Q: The target is a DNA-binding helix-turn-helix protein from Mitsuokella: MSVILEQLIQRRKELHISQKEVARRMKTGQTTIARIETGARSPKLETVERFAQALGCDIVLKRND

The starting antibody Fv, numbered sequentially along its heavy (H:) and light (L:) chains, is: VH: EVQLVESGGGLVQPGGSLRLSCAASGFSISSYGIHWVRQAPGKGLEWVAAIVISEDTTYYADSVKGRFTISADTSKNTAYLQMNSLRAEDTAVYYCSRADKSFILDVWGQGTLVTVSS VL: DIQMTQSPSSLSASVGDRVTITCRASQDIRKDVAWYQQKPGKAPKLLIYSASTLQSGVPSRFSGSRSGTDFTLTISSLQPEDFATYYCQQENDFPFTFGQGTKVEIK

In silico complex, binder last:
Amino acid sequence: MSVILEQLIQRRKELHISQKEVARRMKTGQTTIARIETGARSPKLETVERFAQALGCDIVLKRND
Amino acid sequence: EVQLVESGGGLVQPGGSLRLSCAASGFSISSYGIHWVRQAPGKGLEWVAAIVISEDTTYYADSVKGRFTISADTSKNTAYLQMNSLRAEDTAVYYCSRADKSFILDVWGQGTLVTVSS
Amino acid sequence: DIQMTQSPSSLSASVGDRVTITCRASQDIRKDVAWYQQKPGKAPKLLIYSASTLQSGVPSRFSGSRSGTDFTLTISSLQPEDFATYYCQQENDFPFTFGQGTKVEIK
């Protein structure tokens, strides 16, 4: 549901990186990545940040206006 | 116009080798994923391999790992599939295809036939 | 690996018929399904992606839908040019996998 998670999924696909490779970079299991992507549970913010870093991205605040 | 053209197919004996080419025009292969998908006579589609040049990554189906190598030459805007240790079950039409900025294969070449027969 | 089970393997239909083809994914893959049309001797052509989004230039008689892990391609009124083989493909993760195909033949 999260916009950030949708962006991470789209970025992974753009880079042609498998869920297994993301999991390897995050030092976690492939099933963990699959569950995050399906929305089976809401991940902690730290996990979302590690997902982003595995894709070469940072999560930043953007001010409204 | 966006186009992919395969070449290099032919008849080869089991154990032999063949190199297929996938020449792109109308776009840069460095901006997309390039895929090979094959289709045995009378059968369905089977994904074979992919290369993402910007990430310097390659992927292979289990059925071809260790025997096939996908590569690209950006100066020629061309991807290649080196096929070694060919087997009868590798007989198929080989298509190259472009994945846009996702896993969707939106542009396909016409295919090139590879026949592996004694 | 994500398996895509496509049914039926073939069907016969008349011009004007409503045709439905189904793919089931072996796990939750979100809406990540594409559909392709292939005519004899030709490369596949993308029809639908993200389960229900029509590719540009595809006639509106083609539609796609999702219910859980079940995905459906529907042709609302079959035309002569629609006799072809149709494949689903999961667009969720590597390796890319396709359904076995459904051949739609003239009755």

A: All structures and binding effects here are computed predictions, not experimental measurements.

Q: Gain, loss or no change from H:Phe103→Tyr with L:Arg30→Pro?

A: A predicted loss. In the starting design, H:Phe103 in CDR-H3 rests against target Lys13 and His16. L:Arg30 in CDR-L1 forms a salt bridge with target Glu6 and contacts Ile9, Glu37 and Thr38. The variant cannot be placed reliably on the target. Proline cannot supply that salt bridge, but either mutation could be responsible.

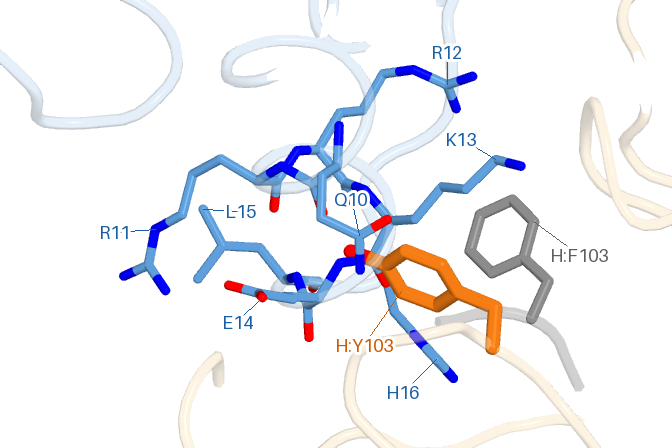
H:Phe103→Tyr is overlaid on the earlier pose, with the old side chain gray, the new one orange and target residues Gln10 through His16 blue. In every panel, a dashed line is a polar contact in that particular model; a bond that most other predictions lack is treated as absent in the text.

Q: How would you classify L:Phe94→Ala: enhancing, neutral or detrimental?

A: Detrimental to predicted affinity, so the starting design remains the current lead. The CDR-L3 phenylalanine lies against target His16 and Ser18, and with alanine no dependable binding arrangement emerges. A methyl group is probably too small to cover that surface.

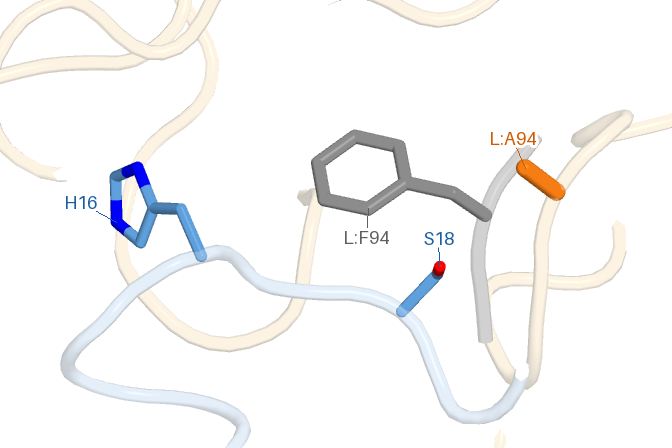
L:Phe94→Ala is shown beside target His16 and Ser18.

Q: Would H:Ser54→Lys with H:Ala99→Ser strengthen the binder's grip?

A: Yes, modelled binding strengthens, and this variant becomes the current lead. H:Ala99 in CDR-H3 simply touches target His16, whereas serine keeps that contact and adds hydrogen bonds through its side chain and backbone. Position H:54 makes no lasting target contact either way. Elsewhere, H:Glu55 gains contact with target Ile17 and H:Tyr59 with Ser18, while L:Arg30 loses its hydrogen bond to the target Glu37 backbone. Serine looks the likelier contributor, though its effect is not isolated.

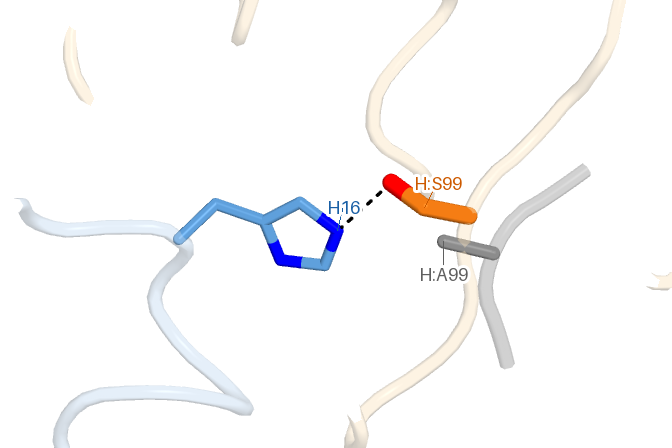
H:Ala99→Ser is shown beside target His16.

Q: Is H:Gly33→Val with H:Tyr59→Leu likely to make the binder stickier?

A: No, it is predicted to be far less sticky. H:Gly33 in CDR-H1 only grazes target His16, while H:Tyr59 in CDR-H2 hydrogen-bonds to the backbone of target His16 and Ser18. The variant's placement is uncertain. Valine may crowd the histidine, and leucine has no hydroxyl to offer that backbone.

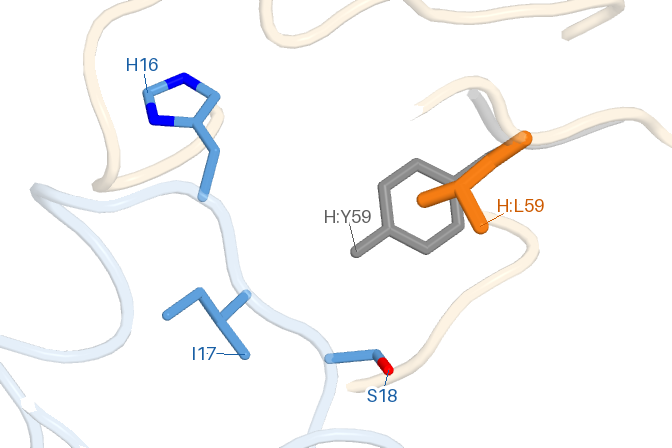
H:Tyr59→Leu is overlaid on the earlier pose near target His16, Ile17 and Ser18.

Q: Should I expect H:Ser99→Ala with L:Arg30→Ser to leave binding intact, or change it?

A: Expect a large change for the worse, with no trustworthy model of the complex. Alanine removes the hydroxyl that bonds to target His16. At L:30, a short, neutral serine cannot replace arginine's salt bridge with target Glu6 and may not reach Ile9. Both losses plausibly contribute.

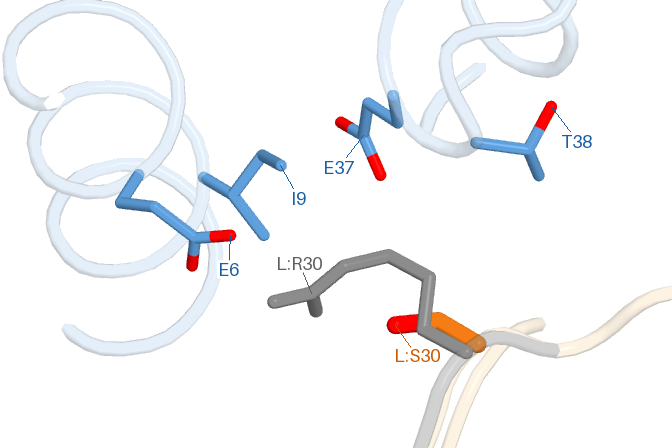
L:Arg30→Ser is overlaid on the earlier pose near target Glu6, Ile9, Glu37 and Thr38.

Q: Gain, loss or no change from H:Phe103→Leu?

A: Essentially no predicted change, and the current lead keeps phenylalanine. Leucine sits against target Lys13 and His16 as the ring does, although L:Glu91 loses its salt bridge with that lysine. This suggests that hydrophobic bulk matters more here than aromaticity.

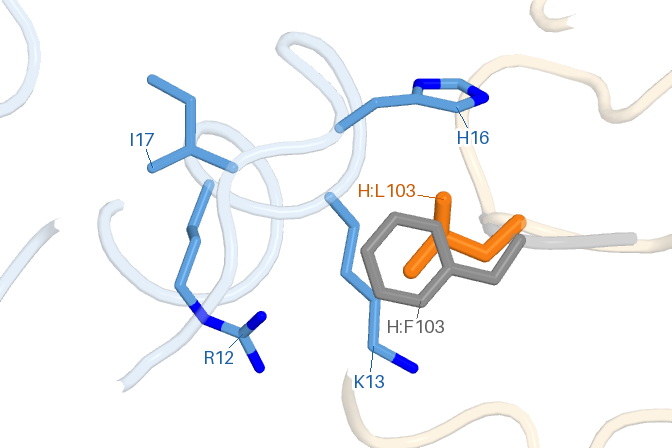
H:Phe103→Leu is shown with target Arg12, Lys13, His16 and Ile17.

Q: Is L:Asp93→Asn enhancing, neutral or detrimental?

A: Detrimental, by prediction. This CDR-L3 aspartate forms a salt bridge with target Arg12, touches Ser18 and Gln19, and hydrogen-bonds to the Gln19 backbone. Asparagine keeps the Gln19 contacts and adds a bond to its side chain, but loses the salt bridge and the Ser18 contact. The negative charge appears to be worth more than the added hydrogen bond.

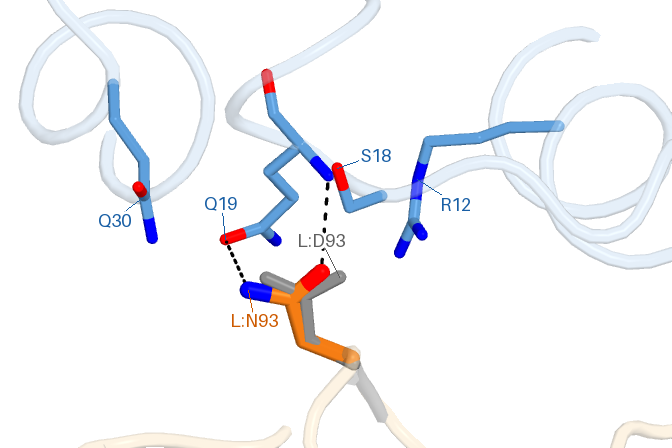
L:Asp93→Asn is shown with target Arg12, Ser18, Gln19 and Gln30.

Q: Would H:Asp100→Tyr with H:Phe103→Asp strengthen the grip?

A: No, the computed grip weakens greatly, and the variant finds no clear position on the target. H:Asp100 bonds to target His16 through its backbone, which a bulky tyrosine might shift. Aspartate at H:103 removes the hydrophobic surface that phenylalanine or leucine offers target Lys13 and His16. The two effects cannot be separated.

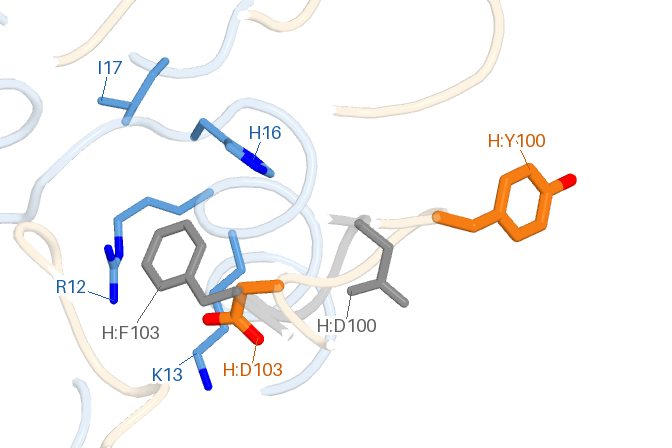
H:Phe103→Asp and H:Asp100→Tyr are shown with target Arg12, Lys13, His16 and Ile17.

Q: Is H:Tyr59→Phe with L:Glu91→Gln likely to make the binder stickier?

A: No, it is expected to be much less sticky, and its bound geometry is unresolved. Phenylalanine lacks the hydroxyl that H:Tyr59 presents to the backbone of target His16 and Ser18. Glutamine lacks the charge that pairs L:Glu91, in CDR-L3, with target Lys13. Both mutations roughly preserve shape, so polar chemistry probably matters at one or both sites.

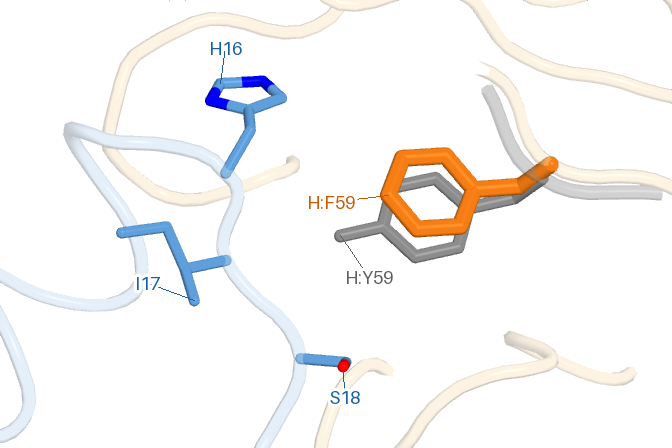
H:Tyr59→Phe is overlaid on the earlier pose near target His16, Ile17 and Ser18.

Q: Should I expect H:Glu55→Ile with H:Ser102→Lys to leave binding intact, or change it?

A: Expect a large change for the better, and both mutations enter the current lead. H:Glu55 in CDR-H2 touches target Leu15 and Ile17 and forms a salt bridge with Arg25, while isoleucine keeps only the Ile17 contact. H:Ser102 in CDR-H3 brushes target Gln10 and Lys13, and lysine just skims Lys13. Elsewhere, H:Lys101 loses a backbone hydrogen bond with target Glu14, and L:Glu91 its salt bridge with target Lys13. A hydrophobic match with Ile17 may help, but the contacts do not explain so large a gain.

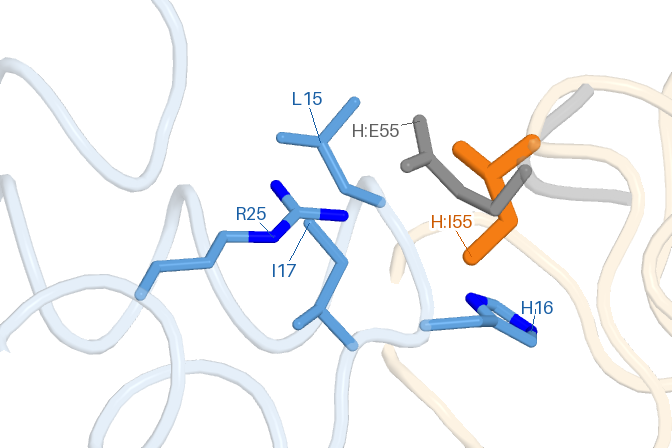
H:Glu55→Ile is shown with target Leu15, His16, Ile17 and Arg25.

Q: Gain, loss or no change from L:Asp93→Asn in this new background?

A: A predicted loss again. Asparagine hydrogen-bonds to target Gln19 but gives up the Arg12 salt bridge and the Ser18 contact. A new contact between H:Lys101 and target Glu14 does not compensate. The same result in two backgrounds supports a role for the charge.

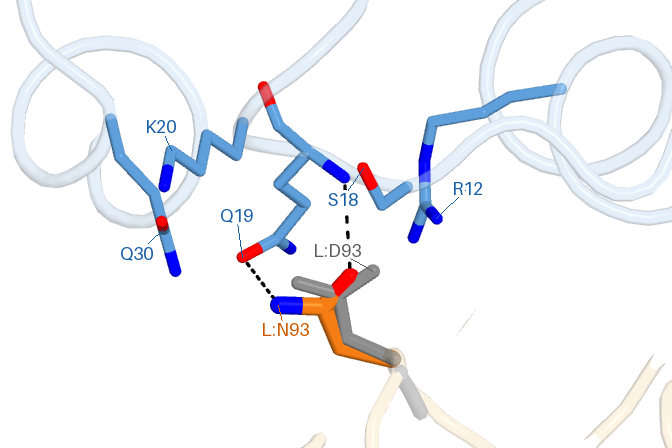
L:Asp93→Asn is shown with target Arg12, Ser18, Gln19, Lys20 and Gln30.

Q: How would you classify H:Val52→Thr with L:Phe94→His: enhancing, neutral or detrimental?

A: Detrimental to modelled affinity. H:Val52 in CDR-H2 and L:Phe94 both present nonpolar surfaces to target His16, and both replacements hydrogen-bond to it. However, L:94 and H:Tyr59 no longer rest on target Ser18, H:Tyr59 loses its bond to the His16 backbone, and H:Ile55 leaves target Ile17. The new bonds seem to come at the expense of the surrounding fit.

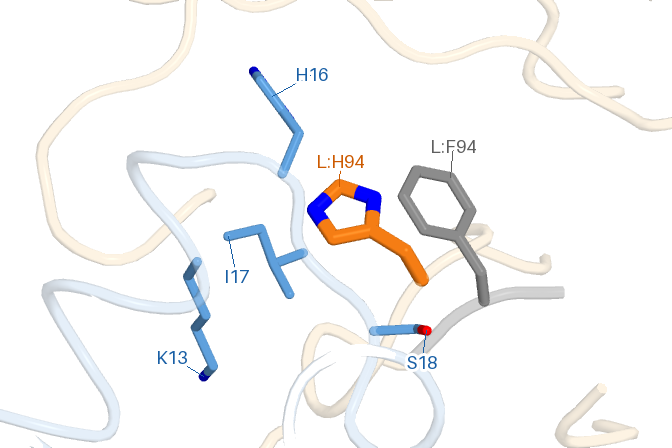
L:Phe94→His is shown with target Lys13, His16, Ile17 and Ser18.

Q: Would L:Asp28→Tyr strengthen the grip?

A: Yes, predicted binding strengthens, and the mutation joins the current lead. Both residues contact target Thr38 from CDR-L1, but the ring may cover it better. L:Asp32 also settles against target Lys13, while the framework residue H:Lys65 comes near target Lys20, a potentially repulsive pairing.

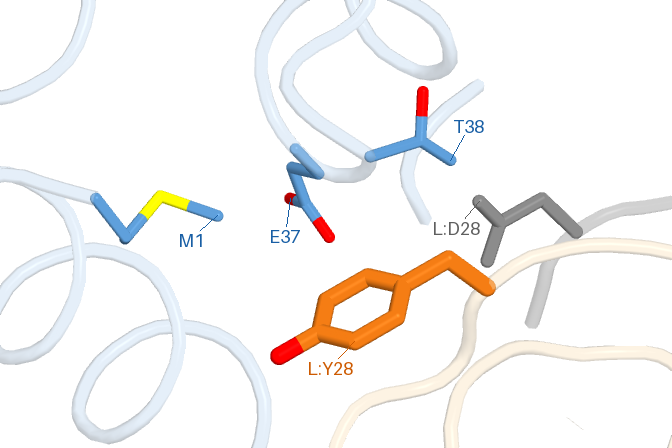
L:Asp28→Tyr is shown with target Met1, Glu37 and Thr38.

Q: Is H:Gly33→Gln likely to make the binder stickier?

A: No, the prediction is far less sticky. Where glycine hardly reaches target His16, glutamine presses against it and forms a hydrogen bond, but H:Ile55 loses contact with target Ile17. As with the valine variant, there may be too little room for a side chain, or the loop may need glycine's flexibility.

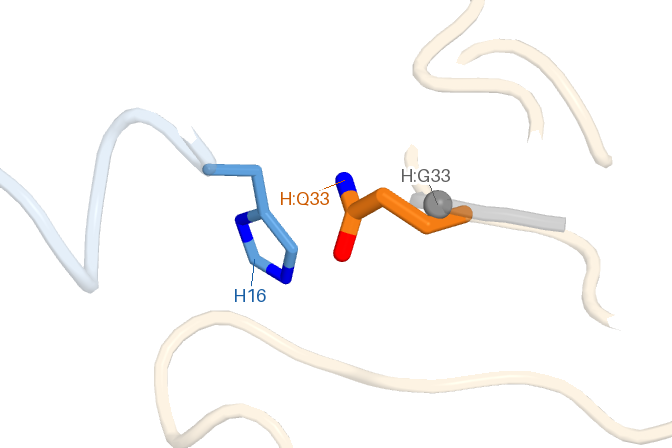
H:Gly33→Gln is shown beside target His16.

Q: Should I expect H:Ile55→Trp with H:Tyr59→Thr to leave binding intact, or change it?

A: Expect it to become much worse. Tryptophan trades target Ile17 for Arg11, Glu14 and Leu15. Threonine still bonds to the target His16 backbone but loses tyrosine's hold on Ser18. Among other shifts, H:Thr57 picks up target Leu15 and Ile17, and L:Asp32 fits less closely against target Lys13. The size changes may rearrange the interface unfavorably, though neither can be blamed alone.

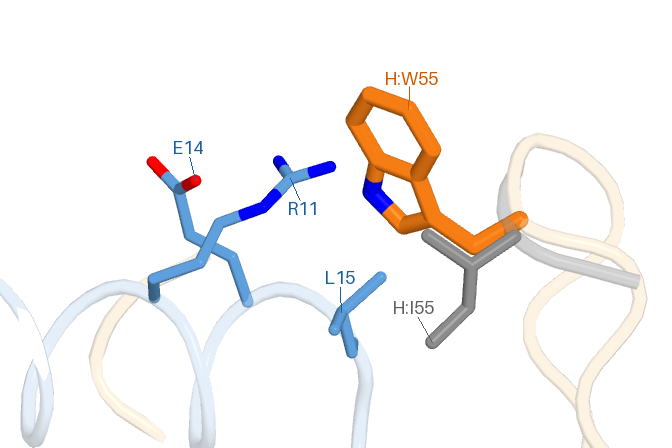
H:Ile55→Trp is shown near target Arg11, Glu14 and Leu15, with the old binder overlaid on the new pose.

Q: Which design comes out best overall?

A: The one carrying H:Ser54→Lys, H:Glu55→Ile, H:Ala99→Ser, H:Ser102→Lys and L:Asp28→Tyr. It is predicted to bind far better than the start, with a confidently modelled interface. Its sequence is: VH: EVQLVESGGGLVQPGGSLRLSCAASGFSISSYGIHWVRQAPGKGLEWVAAIVIKIDTTYYADSVKGRFTISADTSKNTAYLQMNSLRAEDTAVYYCSRSDKKFILDVWGQGTLVTVSS VL: DIQMTQSPSSLSASVGDRVTITCRASQYIRKDVAWYQQKPGKAPKLLIYSASTLQSGVPSRFSGSRSGTDFTLTISSLQPEDFATYYCQQENDFPFTFGQGTKVEIK

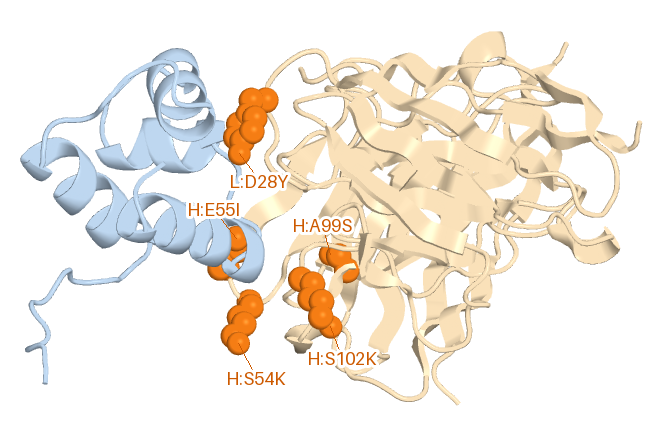
The whole final complex has the target pale blue and the binder pale orange, with side chains that differ from the start as orange spheres.

Q: What does this target want from a binder?

A: The predictions favor a close fit around target His16, with hydrophobic side chains at H:52, H:103 and L:94, hydrogen bonds from H:Ser99 and the H:Asp100 backbone, and glycine at H:33. Either phenylalanine or leucine serves at H:103. Nearby, the favored design sets H:Tyr59 against the backbone of target His16 and Ser18, and H:Ile55 against target Ile17. The evidence for H:52, H:55, H:59, H:99 and H:100 comes only from paired mutations.

On the light chain, the predictions favor tyrosine at L:28 beside target Thr38, along with complementary charges. The clearest case is L:Asp93 with target Arg12, while L:Arg30 pairs with target Glu6 and L:Asp32 with target Lys13.

They argue against enlarging H:33, trimming L:94 to alanine or neutralizing L:93, and suggest caution in replacing H:Tyr59 or L:Arg30, or in adding hydrogen bonds to target His16 that disturb the neighboring contacts.